The starting design is an 87-residue minibinder that lies against a bacterial YCII-related domain-containing protein, mainly through its first helix. All structures and binding outcomes described here come from computation rather than measurement.

Target sequence: MRIMGLLKADKHSEAGAPPSMEMMQRMGTFVEEITKAGVMLSTDGLTPTSKGKRVRLSDGKVTVTDGPFTESKELIASYALFQVKTMDEAVKWTTRFLEVLGEGECELRPLFEASDFSPEETKR

Starting binder sequence: SNLYEFVGFKLSVLRLNVLFYRTDSLAEKRRLAEEAFRLFEDFVRWLKRIDGPDSDYSVTSETLSEGAVVITLSHGDEKARFYFRSD

Structure prediction before any mutation:
């Protein structure tokens, strides 16, 4: 199953000490392990909303607004697309990522699959 | 913020590692390895802004077989190793 991981943008990040070399080694180990597992289909970071635009179609009218979008509480810092067998596998990998990061929140959402549009019930 | 810059670095390392793992082109592997090294050089500059310009951070790259590399981040005697390889 494909699962989208969405790392939340955190406006309250503390100015902390630099990461330790032990943490950096754990990061290097994590990166190699998840890459070799073949479960990471795609990942990237997003720039601040100050570089973004919103496009809205309403009542046949298009509006385009420039960022920043400071009113939104669901700002996204990055995404990861997983190919895993279960949600629990995605939770496991995400937990390790957050442990190396030290803090943060990821939302995990399964993508639609072709079987989700079947007449049969989705008992998965 | 420090979280944003550290998250950005980590995601770039992961992205470059995935790209390196998936390509069969030696030329592309070399290009990705060079991009990875420059990313680590930028990260060392960031660490020095936080910890001071006289801090003992450094980064080196060593070529392994078949275009693979190991990038070593050092702080004094402490090291962290990042492998870019296909196997």
């Amino acid at each position: 199953m494909r699962i989208m991981g969405l790392l939340k943008a955190d406006k309250h990040s503390e100015a902390g000490a630099p990461p330790s070399m032990e943490m950096m080694q754990r990061m290097g180990t994590f990166v190699e392990e998840i890459t070799k597992a073949g479960v990471m289909l795609s990942t990237d970071g997003l720039t601040p909303t100050s570089k973004g635009k919103r496009v809205r179609l309403s009542d046949g009218k298009v509006t385009v607004t420039d960022g920043p979008f400071t009113e939104s509480k669901e700002l996204i810092a990055s995404y990861a697309l997983f190919q895993v067998k279960t949600m629990d596998e995605a939770v496991k990998w995400t937990t390790r990522f957050l442990e190396v990061l030290g803090e943060g929140e990821c939302e995990l959402r399964p993508l639609f699959e072709a079987s989700d549009f079947s007449p049969e019930e989705t008992k998965r | 913020s420090n979280l944003y810059e550290f998250v950005g670095f980590k995601l770039s390392v992961l992205r470059l590692n995935v790209l390196f793992y998936r390509t069969d082109s030696l030329a592309e592997k070399r290009r990705l390895a060079e991009e990875a090294f420059r990313l680590f050089e930028d990260f060392v500059r960031w660490l020095k802004r936080i910890d001071g310009p006289d801090s003992d951070y450094s980064v080196t790259s060593e070529t392994l077989s078949e275009g693979a590399v190991v990038i070593t981040l050092s702080h004094g005697d402490e090291k962290a190793r990042f492998y870019f390889r296909s196997d």

Along the binder's first helix, Phe6, Phe9, Val13 and Leu14 meet a nonpolar stretch of the target that includes Met23, Met24, Met27 and Val31. On the same helix, Arg15 forms a salt bridge with target Asp44, and Asn17 hydrogen-bonds to target Thr35. The second helix covers target Pro18 and Pro19, while the second and third strands rest against the target helix around Met21, Met24 and Gln25. Each design below makes one replacement in the running best, which is initially the starting design.

## Design 1: Y21Q

Binder Tyr21, on the first helix, lies against target Thr35 and Lys36. Replacing it with glutamine is expected to leave affinity about the same, and the change is not kept. Gln21 retains Thr35 but loses Lys36, while binder Arg22 and Tyr83 gain contacts with target Leu41 and Glu32, respectively, which may offset the loss.

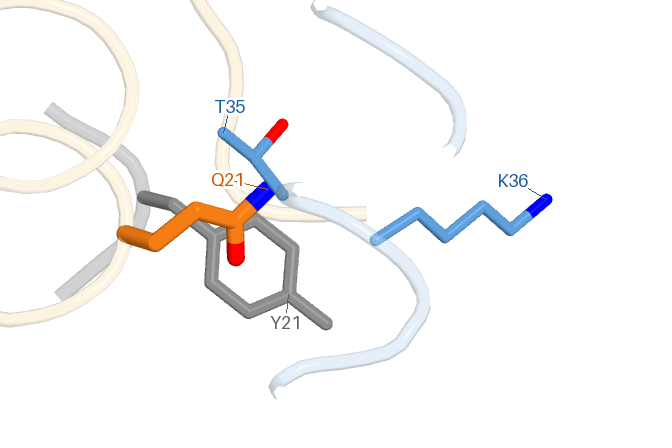
Y21Q beside target Thr35 and Lys36, with the old side chain in gray, the new one in orange and target residues in blue. Each close-up shows one of several predicted models, with close polar atoms joined by dashes; only those that persist from model to model count as bonds in the text.

## Design 2: Y83N

On the binder's third strand, Tyr83 only grazes target Glu32. With asparagine here, the design is predicted to bind about as tightly, so the running best stands. Asn83 hydrogen-bonds to Glu32, while binder Tyr4 loses contact with target Pro48. The new bond may do little more than replace bonds to water.

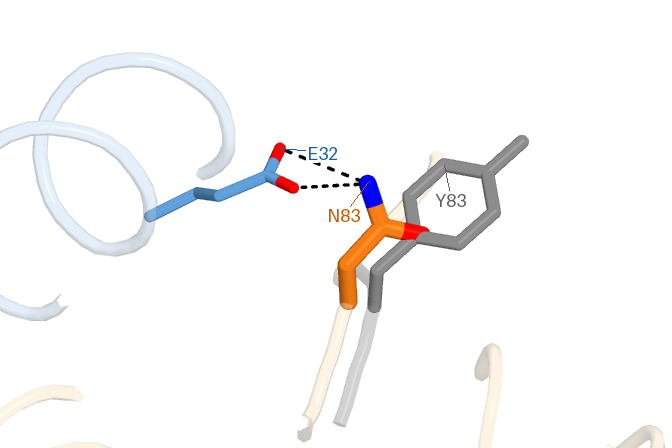
Y83N with target Glu32.

## Design 3: L11A

Leu11, in the middle of the binder's first helix, contacts Ser78 on a target strand. Shortening it to alanine is expected to enhance affinity greatly, and this design becomes the running best. Ala11 sits against target Asp44, and binder Val7 now reaches target Ala77. Leucine was probably too bulky for this spot, whereas a methyl group may let the helix settle against the target's strands.

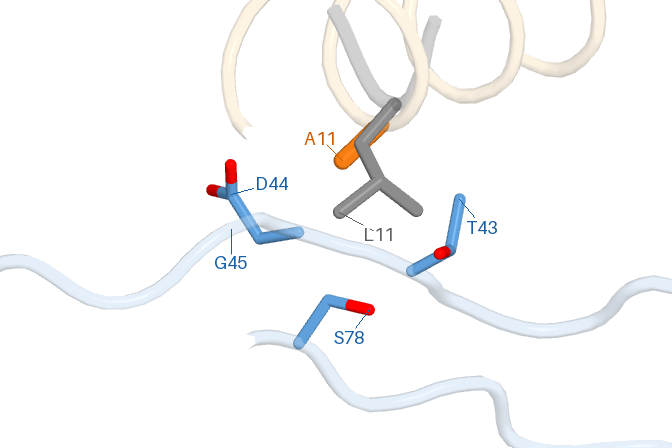
L11A among target Thr43, Asp44, Gly45 and Ser78.

## Design 4: I50T

Ile50, on the binder's second helix, touches target Pro18. Threonine in its place makes little difference to predicted affinity and is not adopted. Thr50 still meets Pro18, although binder Tyr4 and Leu47 lose contact with target Leu46 and Pro19, respectively. A smaller branched side chain seems sufficient beside this loop.

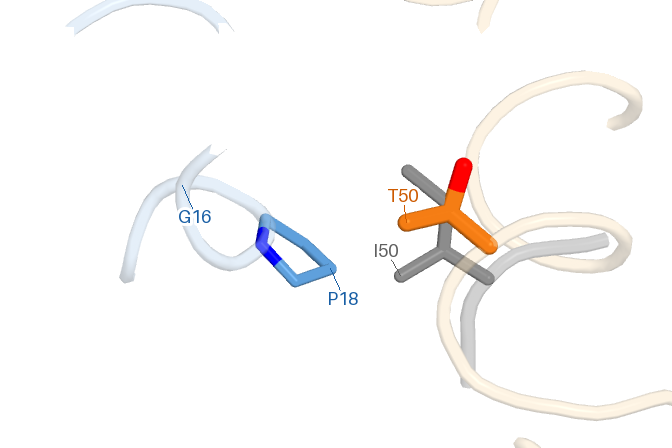
I50T near target Gly16 and Pro18.

## Design 5: R81H

Binder Arg81, on the third strand, hydrogen-bonds through its backbone to target Gln25. The histidine variant is predicted to bind much like the running best and is set aside. The bond persists, presumably because a main-chain interaction depends little on the side chain.

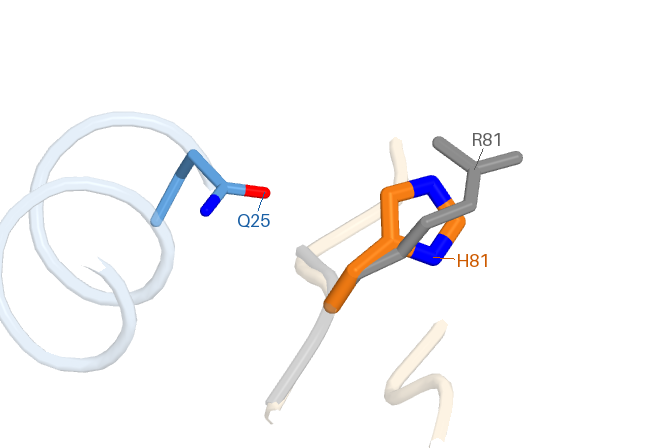
R81H with target Gln25.

## Design 6: Y21Q

Glutamine again replaces binder Tyr21, which contacts target Thr35 and Lys36, this time in a binder carrying Ala11. The design is predicted to bind more weakly, so tyrosine stays. Gln21 keeps only Thr35, and although binder Asp87 gains contact with Lys36, binder Asn17 loses its hydrogen bond to Thr35 and binder Arg15 parts from target Thr43. The ring may help steady this end of the helix once Ala11 is present, which would explain why the same replacement was neutral earlier.

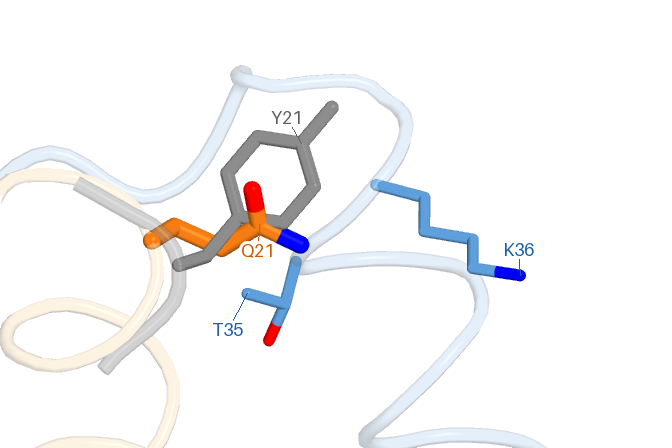
Y21Q in the Ala11 binder, beside target Thr35 and Lys36.

## Design 7: K79I

Lys79, on the binder's third strand, makes only glancing contact with target Met21 and Gln25. Isoleucine is expected to have little effect on affinity and is not carried forward. Binder Arg15 loses contact with target Thr43, but Ile79 remains as peripheral as the lysine, probably too distant for its nonpolar surface to help.

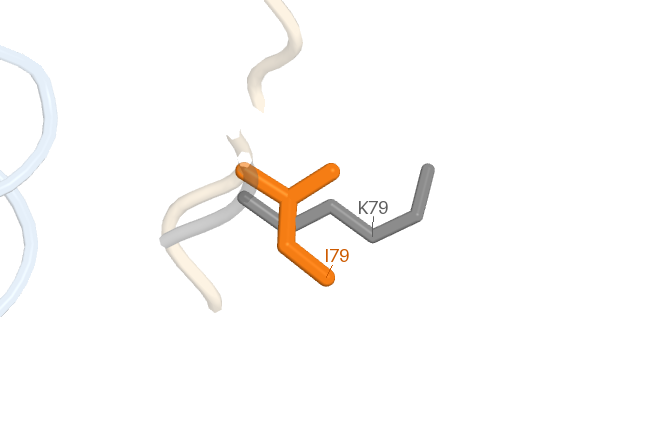
K79I, with no target residue close enough to be drawn.

## Design 8: I50L

Binder Ile50, next to target Pro18, now becomes its isomer leucine. Predicted binding is essentially unchanged, and isoleucine is retained. Leu50 preserves the proline contact, while binder Tyr4 loses its packing against target Leu46. Together with the threonine result, this suggests that Pro18 needs no precisely shaped partner.

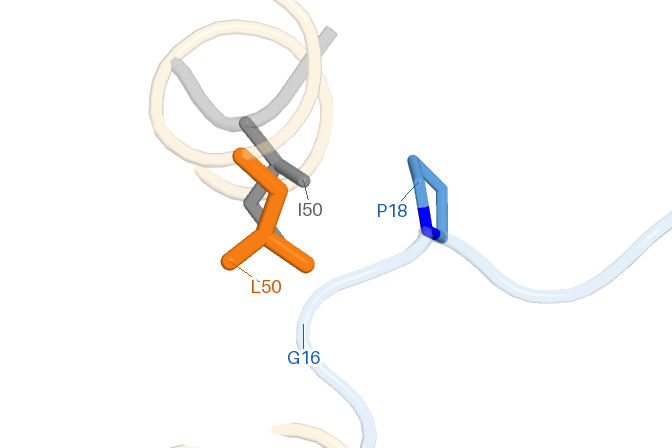
I50L near target Gly16 and Pro18.

## Design 9: E78L

Glu78, on the binder's third strand, rests against target Met21. With leucine here, the design is predicted to bind no more tightly or weakly to any clear degree, and the running best holds. Leu78 also touches Met21, and binder Arg15 loses target Thr43. Leucine suits methionine chemically, but the contact may be too exposed to reward it.

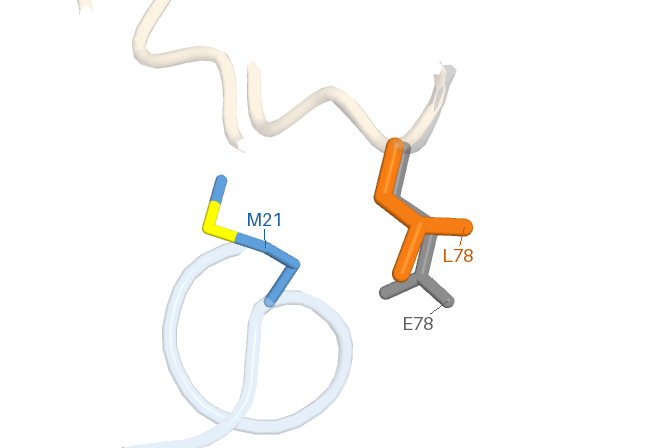
E78L with target Met21.

## Design 10: F82T

Binder Phe82 extends from the third strand across target Met24, Met27 and Gly28. Its replacement by threonine is expected to leave affinity roughly level and is not kept. Thr82 reaches only Gly28, and binder Phe6 also loses target Met27. The contacts do not explain why this loss of packing is tolerated.

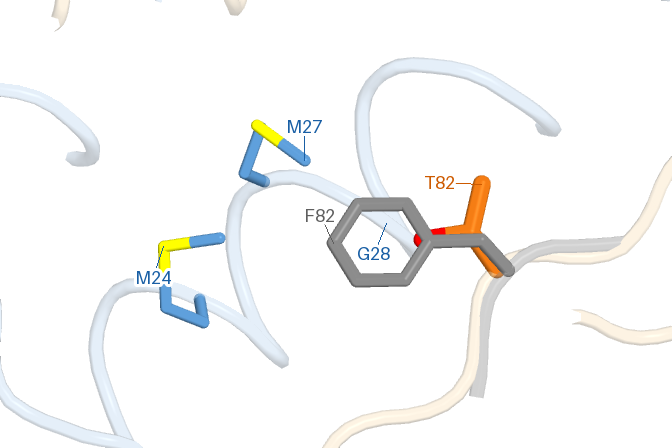
F82T with target Met24, Met27 and Gly28.

## Design 11: V13I

Val13, on the binder's first helix, touches target Val31. Lengthening it to isoleucine gives similar predicted affinity, so valine remains. Despite its extra carbon, Ile13 has no consistent partner on the target, suggesting that this particular contact with Val31 contributes little.

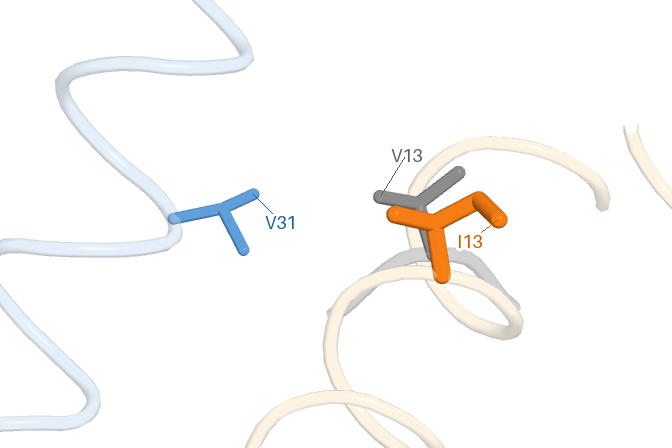
V13I near target Val31.

## Design 12: F43Y

Binder Phe43, on the second helix, contacts target Met24. The tyrosine variant is predicted to bind about equally well and is not adopted. Its ring still meets Met24, while binder Leu47 loses target Pro19. The added hydroxyl appears to be accommodated without finding a useful partner.

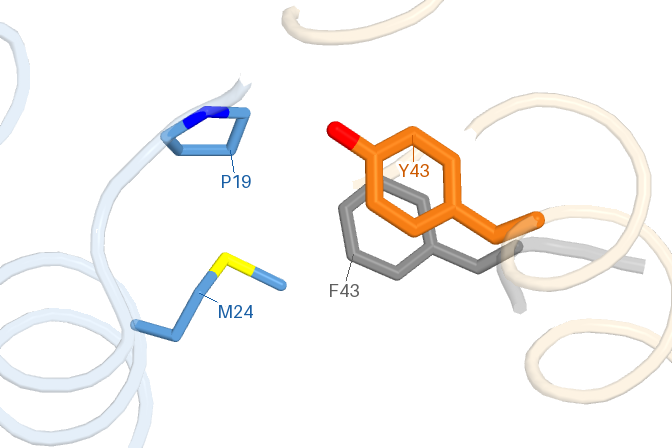
F43Y with target Pro19 and Met24.

## Design 13: E78S

Binder Glu78, which lies against target Met21, is shortened to serine. No appreciable change in affinity is expected, and glutamate stays. Serine maintains the Met21 contact. Since charged, nonpolar and small polar residues fare alike, side-chain chemistry seems to matter little here.

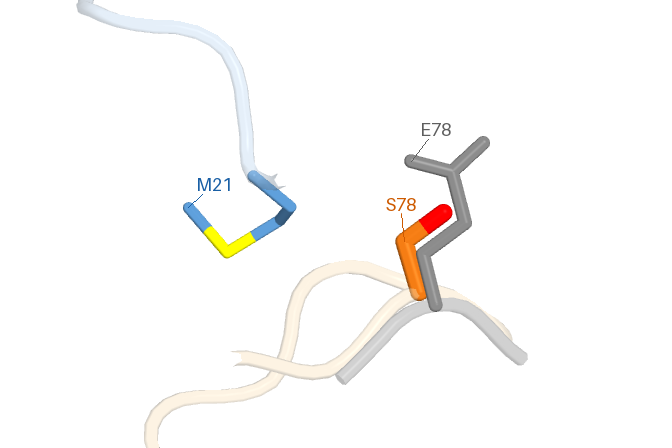
E78S with target Met21.

## Design 14: H75R

His75, on the binder's second strand, is another neighbor of target Met21. Arginine here leaves predicted binding much as it was, and the running best is unchanged. Arg75 keeps the contact, probably because its long side chain offers comparable surface, but it forms no salt bridge with the target.

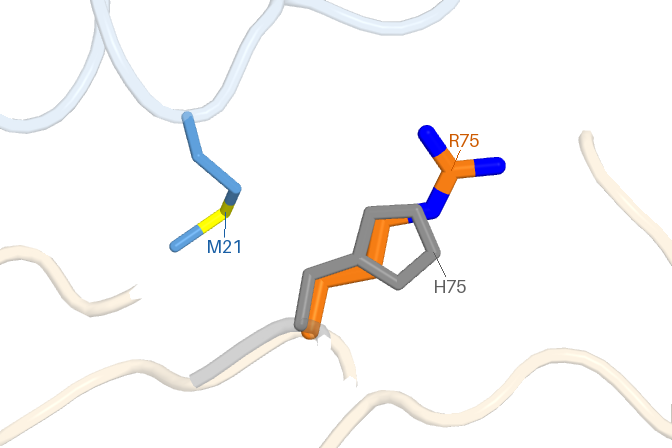
H75R with target Met21.

## Design 15: L73F

Binder Leu73, also on the second strand, touches target Met21 and Met24. Phenylalanine is expected neither to enhance nor to reduce affinity appreciably, and is not kept. The ring meets the same methionines while nearby contacts shift. For example, target Pro19 exchanges binder Leu47 for Phe43, and the backbone hydrogen bond to target Gln25 passes from binder Arg81 to Lys79. The gains and losses may cancel.

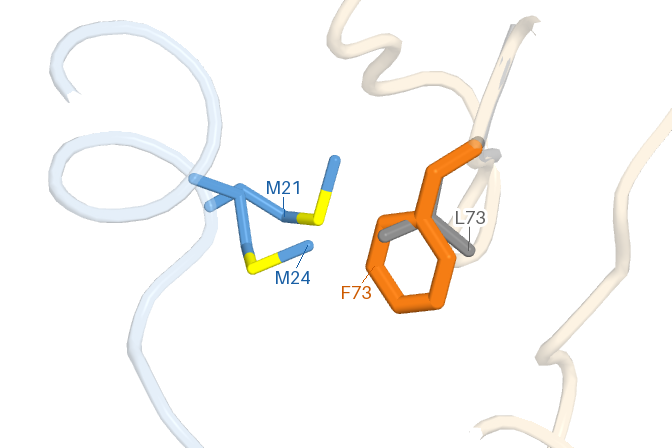
L73F with target Met21 and Met24.

## Design 16: K10F

Lys10, on the binder's first helix, lies against target Met27 and Leu101. With phenylalanine in its place, the design is predicted to bind more tightly and becomes the running best. Phe10 keeps both partners and adds target Phe30, Val31, Phe97 and Val100, while binder Asn2 gains a hydrogen bond to the backbone of target Gly16. The ring probably fills a hydrophobic pocket between target helices, where a charged lysine would be costly to bury.

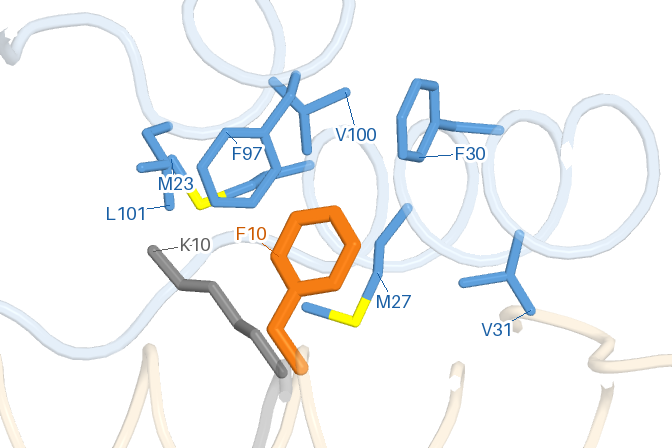
K10F among target Met23, Met27, Phe30, Val31, Phe97, Val100 and Leu101.

## Design 17: V70L

Val70, on the binder's second strand, has no lasting contact with the target. The leucine variant is predicted to bind about as tightly as the running best and is not adopted. Leu70 likewise stays clear of the target, which probably accounts for the result. The hydrogen bond from binder Asn2 to target Gly16 disappears, suggesting that it is dispensable.

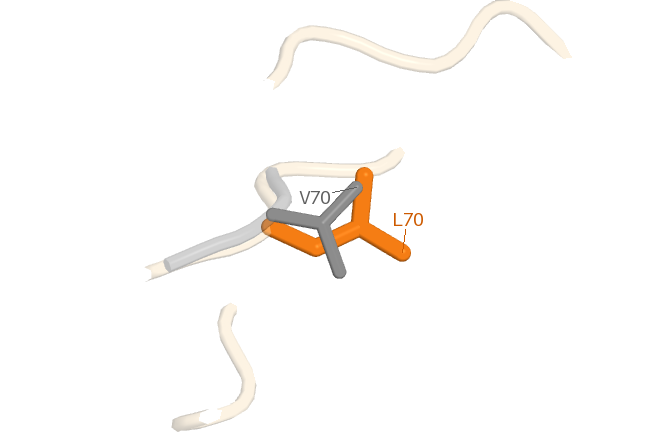
V70L, with no target residue near enough to be shown.

## The resulting design and the target's preferences

The best design overall carries L11A and K10F, and is predicted to bind far more tightly than the starting design, with a confidently modelled interface.

Final binder sequence: SNLYEFVGFFASVLRLNVLFYRTDSLAEKRRLAEEAFRLFEDFVRWLKRIDGPDSDYSVTSETLSEGAVVITLSHGDEKARFYFRSD

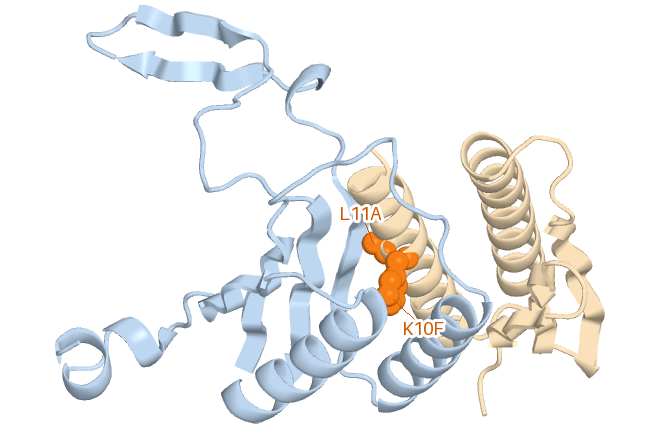
The whole final complex, with the target in pale blue, the binder in pale orange and the side chains changed by K10F and L11A as orange spheres.

The predictions favor a binder whose first helix carries the interface, with contrasting side chains at adjacent positions. Position 10 does better with a large aromatic residue in the target pocket lined by Met27, Phe30, Val31, Phe97, Val100 and Leu101. Position 11 does far better with a small residue facing the target's strands near Asp44 and Ser78. With alanine there, tyrosine is favored over glutamine at position 21, against target Thr35 and Lys36.

In the final model, binder Tyr4, Phe6, Val7, Phe9, Leu14 and Val18 extend the packing. Binder Asn17 and Arg22 supply hydrogen bonds, and Arg15 and Arg85 pair with target Asp44 and Glu32, respectively. None of these binder residues is varied, so their importance is inferred from structure alone.

The predictions argue against lysine in the hydrophobic pocket, leucine-sized bulk at position 11 and giving up the ring at position 21. The replacements made in the second helix and the strands are tolerated but bring no clear predicted gain, so added nonpolar surface appears useful chiefly where the target offers a pocket to receive it.